Q: A leucine on one of the target's helices sits in the middle of this site, ringed by nanobody side chains. The target is a DprA winged helix domain-containing protein from Syntrophus.

Target sequence: MKSVNPDGSVTARARSLLYLLDKPLTPEEISQQLGQPLFHVKNSLHEMVLCRIIDQKGECFVITEHGKEKR

Starting nanobody: QVQLVESGGGLVQAGGSLRLSCAASGFTVSDANTAWFRRAPGKEREFVAAILWSRGSIFYTDSVKGRFTISRDHAKNTVSLQMNSLRPEDTAVYYCAAYVLRRRFLDGILYWGQGTRVTVSA

Predicted complex (target, then binder):
Amino acid sequence: MKSVNPDGSVTARARSLLYLLDKPLTPEEISQQLGQPLFHVKNSLHEMVLCRIIDQKGECFVITEHGKEKR
Amino acid sequence: QVQLVESGGGLVQAGGSLRLSCAASGFTVSDANTAWFRRAPGKEREFVAAILWSRGSIFYTDSVKGRFTISRDHAKNTVSLQMNSLRPEDTAVYYCAAYVLRRRFLDGILYWGQGTRVTVSA
């Protein structure tokens, strides 16, 4: 499943994830809050890290200023 | 024109090794976030490994830690994935990905290669 379109915009599913990241969250916390499998959440998170939409800080993920522009 | 071309896939027995290579053109690999993803038969694409531009941070999915190594070669403009101690569950098409920034913007484009097939037999 895609989280980022070829033009750099985010999919609706990825946007829902990004709105949770007003505070740092772990993949497990995101999975619980979205009701999505942890596997899918982890793939989305890493795709968004590649696109500089989020950063990994230890076990947590945080939205970047670039990511806030994508919401 | 950005292009990513994977190579090095093939058939290998469990416990064996393969080295995948991703040749990049149209950008410099050390200026981009780069990664490997894979898609197993009947499954969705999953993250394998990444090396990030800014600090060279490297990440692996848990199932490949200690067995796979991502690296990049500036002189050859390639990203590689050394895969050791291969298991049947590593069977997949492996894709190279790169997020390439547009020079005058903070925004970029995520490019994908066409993939290289890896089959690990028991």

How do they meet?

A: That leucine is target L50, surrounded by binder N33, A35, F37 and Y99. Nearby, binder R45 and D107 form salt bridges with target E47 and K70. Numbering runs sequentially along each chain, not by an antibody scheme. All structures and binding effects here are computed predictions, not experimental findings.

Q: Is the nanobody variant with F59M and L101Y better, worse or the same as the start?

A: Better, by prediction, so it becomes the current lead. In CDR2, flexible M59 rests against target H46, whereas phenylalanine lay against target Q56. In CDR3, position 101 loses a faint contact with target R52. Neither change can be credited alone.

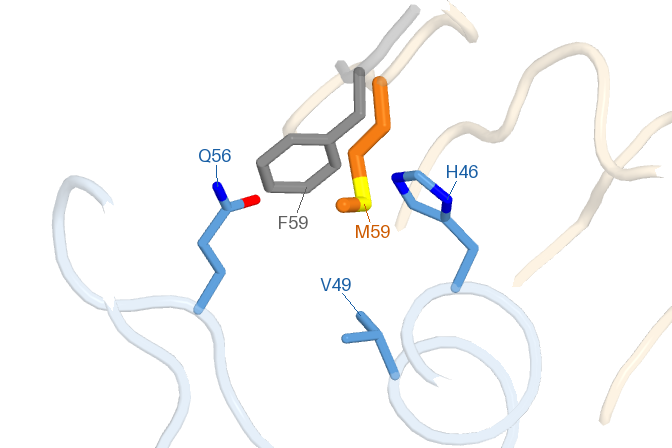
F59M near target H46, V49 and Q56, with the old side chain gray, the new one orange and target residues blue. Here and below, any dashes link polar atoms that lie close in one sampled model; some don't hold up in repeat predictions, and the text doesn't count them.

Q: Do N33Y, Y99L and L110D push affinity up or down?

A: Far down, in the prediction, with no reliable bound arrangement. In the current lead, N33 hydrogen-bonds to target L50's backbone, Y99 covers target L50, C51 and R52, and L110 meets target C51. Disturbing all three probably dismantles the central patch.

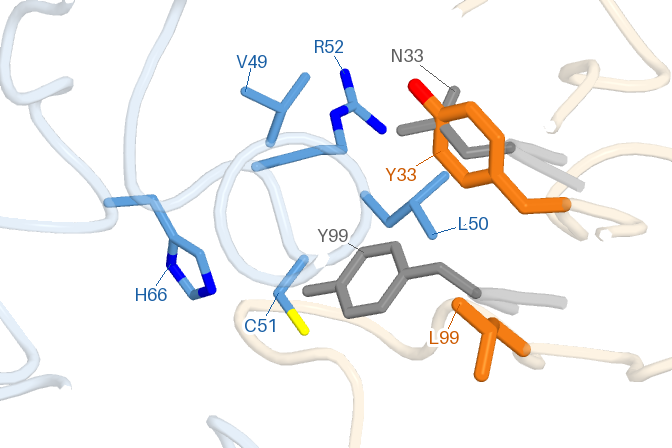
Y99L and N33Y beside target L50, C51 and R52.

Q: Would A35F with Y99V bind any differently from the current lead?

A: Yes, far more weakly, it is predicted, and no convincing complex emerges. Small A35 in CDR1 sits directly against target L50, so a ring may not fit, while valine probably covers less than Y99 does.

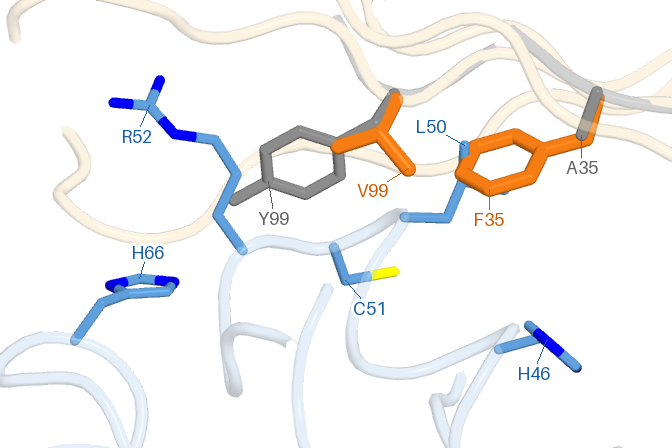
Y99V and A35F laid onto the earlier design's pose, near target H46, L50 and R52.

Q: Are N33D, A97M and D107Q together better, worse or the same?

A: Far worse in predicted binding, with the placement uncertain. Aspartate lacks the amide through which binder N33 can donate a hydrogen bond, and neutral glutamine cannot keep the salt bridge to target K70. Binder A97 has no lasting contact to lose.

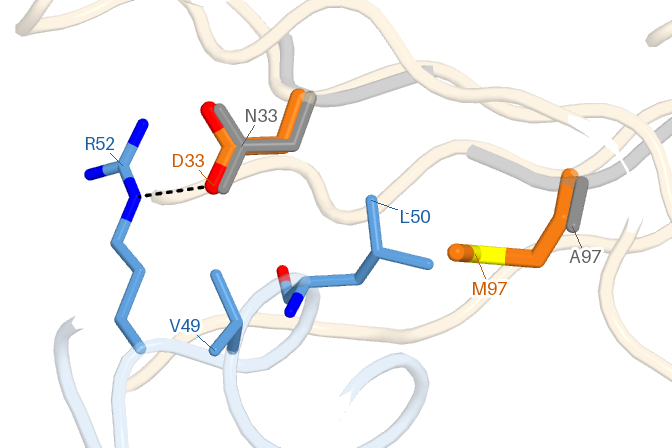
N33D and A97M near target V49, L50 and R52.

Q: Which way do W53R, M59F and R104G move affinity?

A: Down, as modelled. Binder W53 loses its contact with target R52, which an arginine might repel. Position 59 shifts from target H46 back to Q56, and position 104 stays clear of the target.

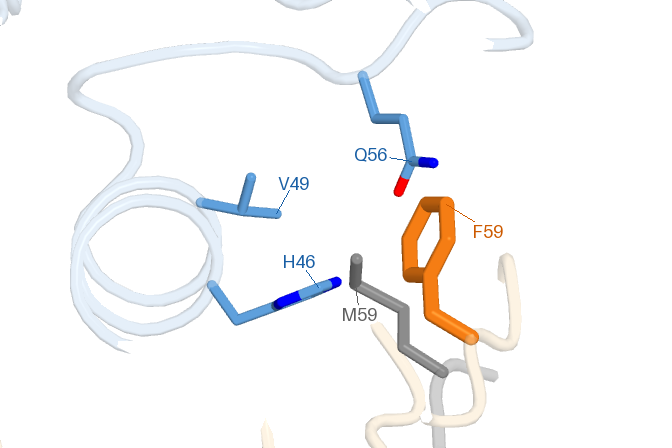
M59F with target H46, V49 and Q56.

Q: Would Y99D and R102T alter binding?

A: Yes, it is expected to weaken. Binder D99 gains a salt bridge and a backbone hydrogen bond to target R52, but loses tyrosine's bond to target H66. Position 102 makes no stable contact either way. Pairing charges apparently does not guarantee a gain.

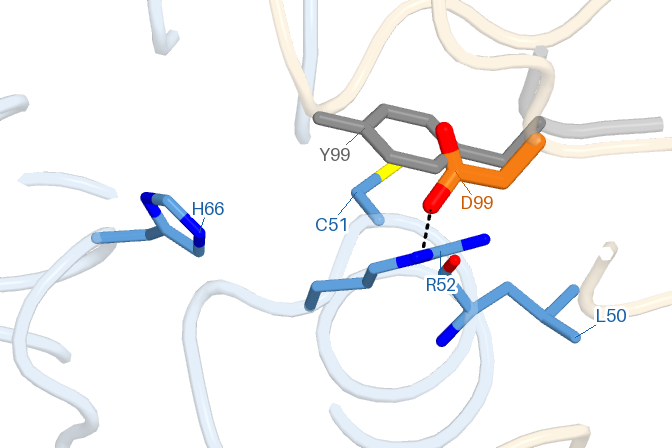
Y99D among target L50, C51, R52 and H66.

Q: How does a variant with Y99L, Y101L and F105Y compare with the current lead?

A: It is predicted to be worse. Binder L101 reaches target R52, but L99 gives up target L50 and H66, and binder L110 leaves target C51. Position 105 remains outside the interface. Thinner coverage of the centre may outweigh the added contacts.

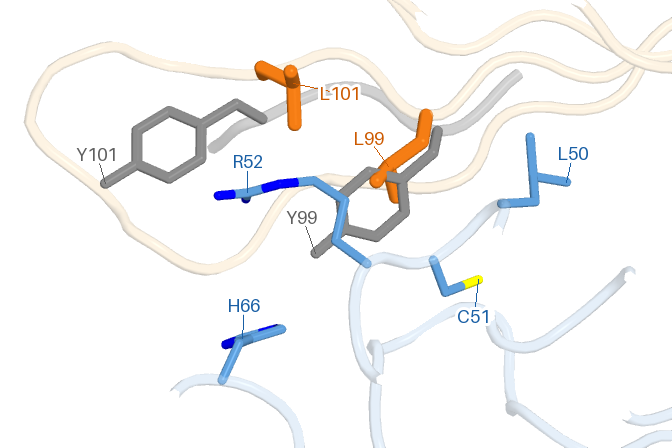
Y99L and Y101L beside target L50, C51 and R52.

Q: Do N33D, Y99N and L110I raise or lower affinity?

A: They lower computed affinity sharply. Binder D33 pairs with target R52, abandoning asparagine's packing and hydrogen bond at target L50. Binder N99 and I110 both reach that leucine, but this seems not to make up for the loss of N33 and the Y99 ring.

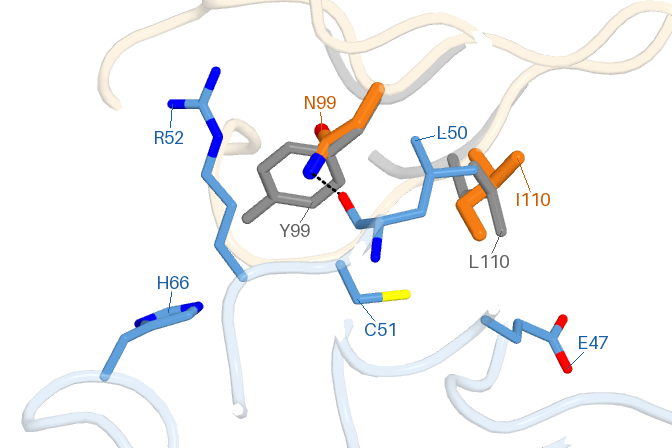
Y99N and L110I near target E47, L50 and C51.

Q: Would Y99L, R102L and I109N make a difference?

A: Yes, much weaker predicted binding, without a dependable pose. Binder R102 has no regular partner and I109 only grazes target P6, so Y99 has the most contacts to lose. The other changes could still disturb the shape of CDR3.

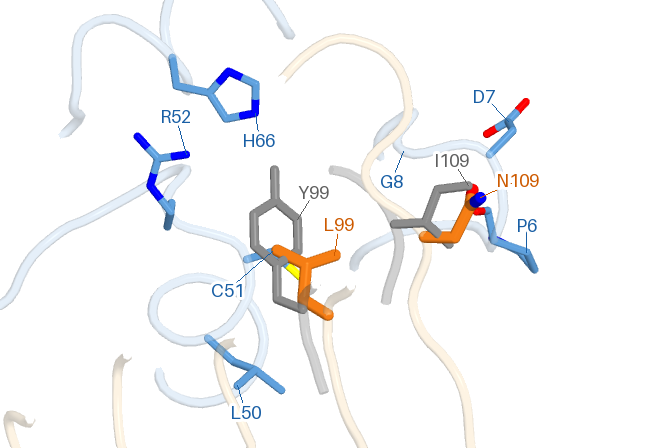
Y99L and I109N with target P6, L50 and R52.

Q: Is combining L52N, W53L and Y99N better, worse or the same?

A: Worse, as computed. Binder positions 52 and 53 now only skim target V49 and R52, and binder F37 slips off target L50. Although N99 hydrogen-bonds to target R52, the lost nonpolar packing seems to matter more.

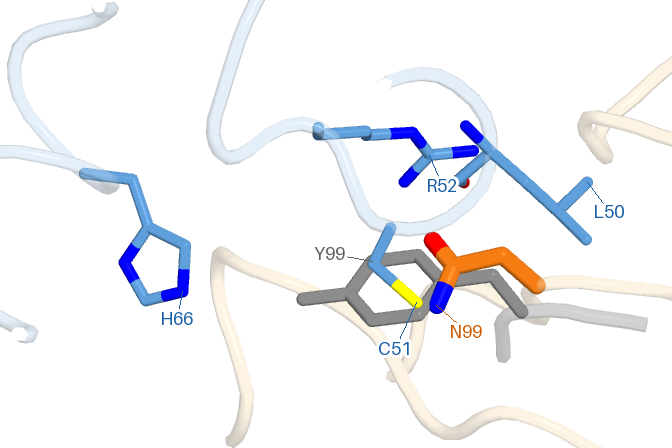
Y99N beside target L50, C51 and R52.

Q: Does affinity go up or down with T34H, L52M and D107E?

A: Down, by prediction. Binder M52 still meets target V49, and position 34 remains marginal. E107 keeps its charge yet loses the bridge to target K70, suggesting that side-chain length matters. Binder F37 also loses target L50.

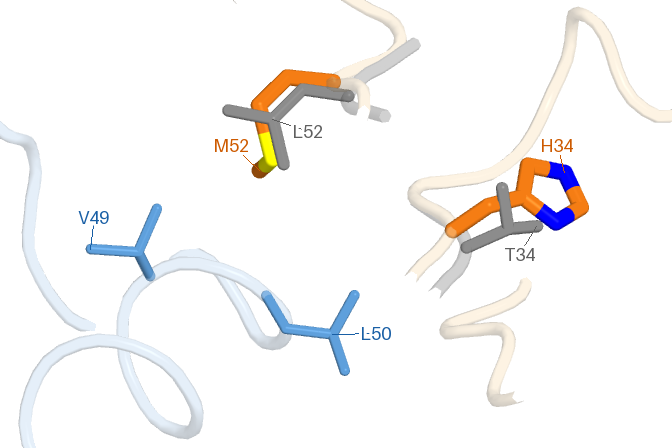
L52M and T34H near target V49 and L50.

Q: Would a variant with R55G, Y99H and L106G bind any differently?

A: Yes, more strongly in the prediction, making it the current lead. H99 keeps a ring against target L50, C51 and R52, trading the bond to target H66 for backbone and side-chain hydrogen bonds to that arginine. A compact polar ring plausibly suits this mixed surface. The glycines hardly touch the target, but may help the loops settle.

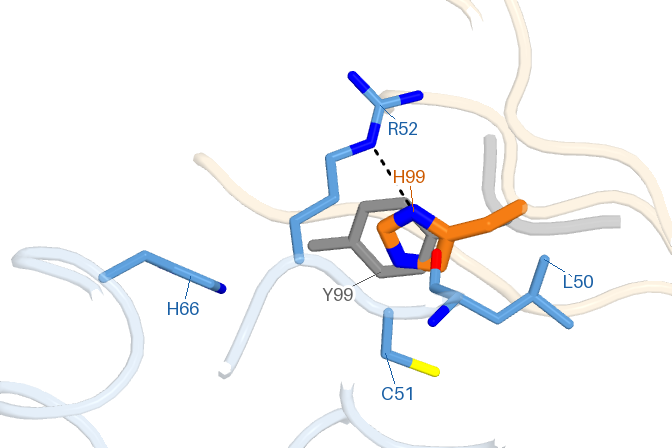
Y99H among target L50, C51, R52 and H66.

Q: Are H99P, R104G and I109T better, worse or the same against that lead?

A: Worse, as modelled. Proline retains target L50 and C51 but cannot donate hydrogen bonds, and the bonds to target R52 disappear. Binder T109 gains a bond to target P6's backbone, apparently without compensating.

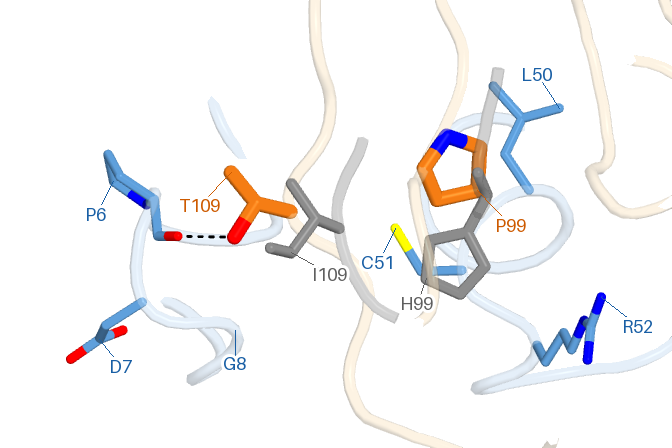
H99P and I109T with target P6, L50 and R52.

Q: Do D31W, M59W and H99I push affinity up or down?

A: Steeply down, by prediction, leaving no trustworthy complex. Isoleucine lacks the polar ring that bonds to target R52, and tryptophan may crowd the spot M59 occupies by target H46 and Q56. Binder D31 is only peripheral beforehand.

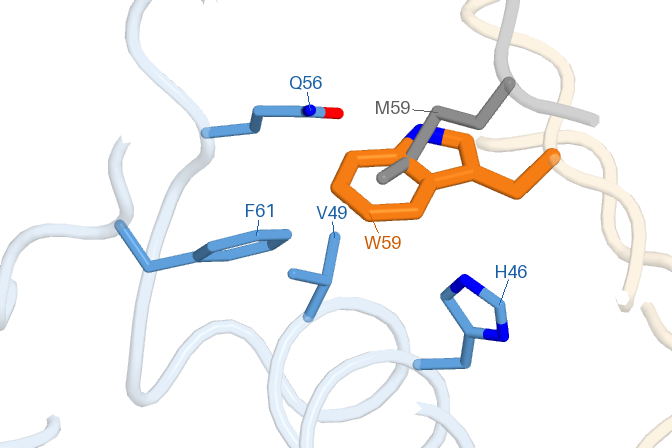
M59W near target H46, V49, Q56 and F61.

Q: Would G106Q, D107F and L110V alter binding?

A: No, predicted binding is essentially unchanged, and the current lead stays. Position 106 loses only a glancing contact, but F107 forfeits the bonds to target H66 and K70, and V110 moves from target L50 and C51 to M1. New packing by binder E44 and W112 at the target's N-terminus may offset this.

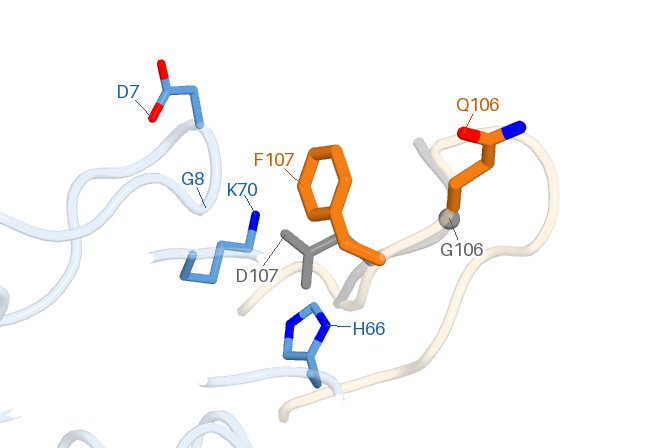
D107F and G106Q beside target H66 and K70.

Q: Is a variant with S54R, Y101L and L110R better, worse or the same?

A: Better, as computed, and it becomes the current lead. R110 keeps the packing against target L50 and C51, adding a salt bridge to target E47 and a hydrogen bond to target V4's backbone. Arginine's long stem and charged tip seem suited to both jobs. Binder L101 also settles against target R52, while R54 finds no partner, so no single change is proven responsible.

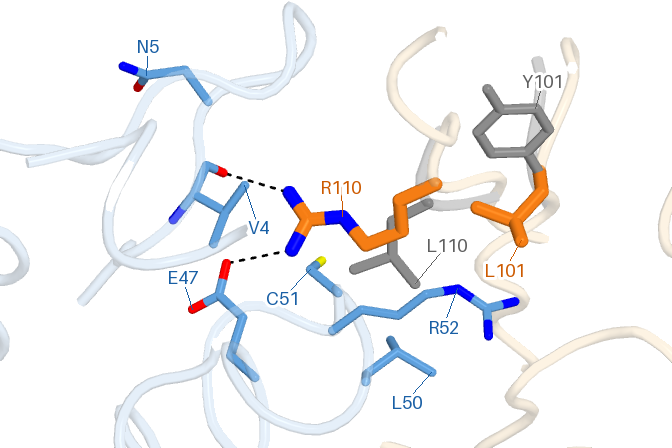
L110R and Y101L with target V4, E47, L50 and R52.

Q: Which way does affinity move with N33D, W53R and H99N?

A: Far down, it is predicted, and the pose is unresolved. In the current lead, N33 bonds to the backbone of target V49 and L50, where a carboxylate is probably unwelcome. The ring at 99 also goes, and R53 could bring like charge near target R52.

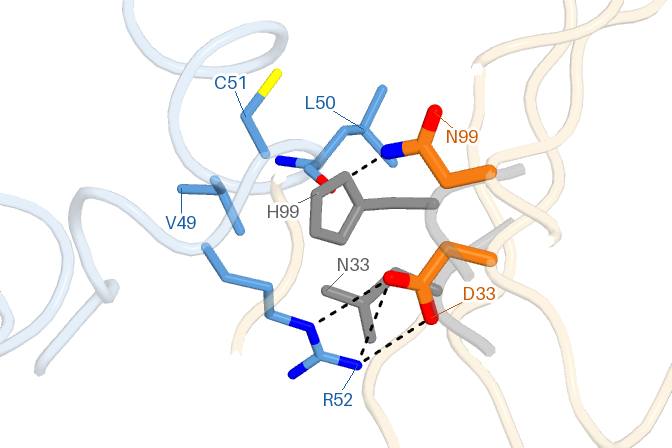
H99N and N33D near target V49, L50 and R52.

Q: Would D31I, A97L and R110L leave binding any different?

A: Yes, weaker by prediction. L110 keeps the nonpolar contacts but loses target E47 and V4, which supports a role for arginine's tip. Binder L97 presses closer to target L50, perhaps displacing binder F37, which loses that contact. Position 31 still just brushes target R52.

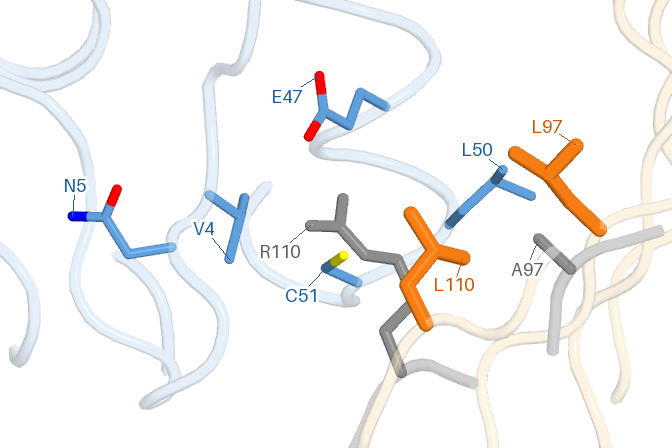
R110L and A97L beside target V4, E47 and L50.

Q: Are N33D, T34L and L101I better, worse or the same?

A: Far worse, as modelled. Binder D33 again pairs with target R52, giving up the bonds to target V49 and L50. Binder I101 loosens from that arginine, L34 loses a faint contact, and binder L52 comes off target V49.

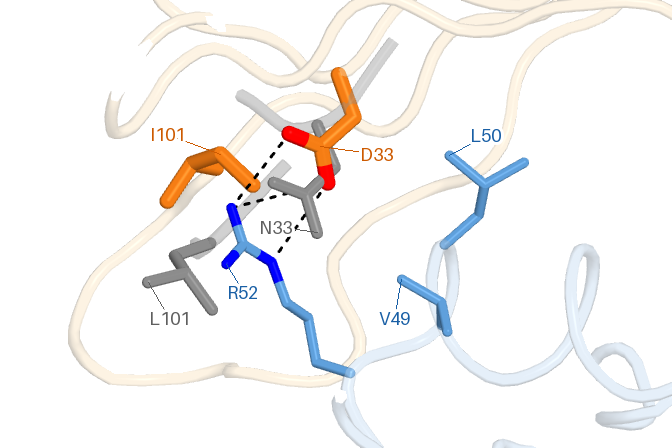
N33D and L101I with target V49, L50 and R52.

Q: Which design comes out best overall?

A: The one carrying S54R, R55G, F59M, Y99H, L106G and L110R, with position 101 back to leucine. It is predicted to bind far better than the start, with a confidently modelled interface.

Final nanobody: QVQLVESGGGLVQAGGSLRLSCAASGFTVSDANTAWFRRAPGKEREFVAAILWRGGSIMYTDSVKGRFTISRDHAKNTVSLQMNSLRPEDTAVYYCAAHVLRRRFGDGIRYWGQGTRVTVSA

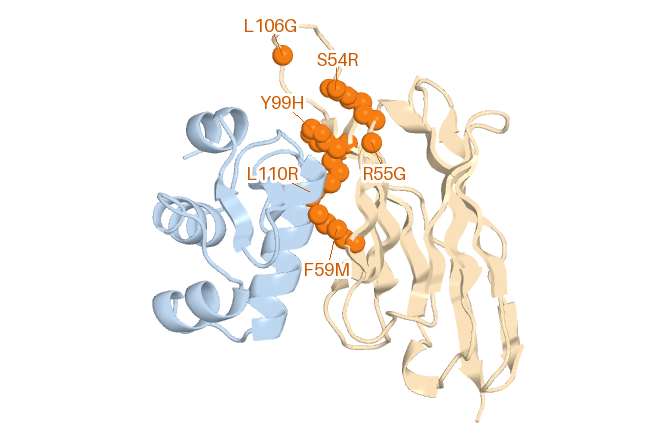
The final complex, with the target pale blue, the binder pale orange and side chains that differ from the start as orange spheres.

Q: What does this target want from a binder?

A: The predictions favor a snug enclosure of target L50: an amide at binder 33 to bond to the target's backbone, small A35 and aromatic F37. They favor histidine at 99 to cover that patch and bond to target R52, and arginine at 110 to reach target E47 and V4.

Around this core, they favor nonpolar L52, M59 and L101 against target V49, H46 and R52 respectively. Framework E44 and F47 hydrogen-bond to target M1 and N43. Binder D62 and D107 pair with target K42 and K70, though the latter bridge appears dispensable when other contacts form.

The changes come in groups, so individual roles remain inferences. Still, the predictions argue against aspartate or tyrosine at 33, losing the aromatic ring at 99, and probably added bulk at 35 or 97. A new salt bridge to target R52 appears a poor trade for the contacts that hold the central leucine and its neighbors.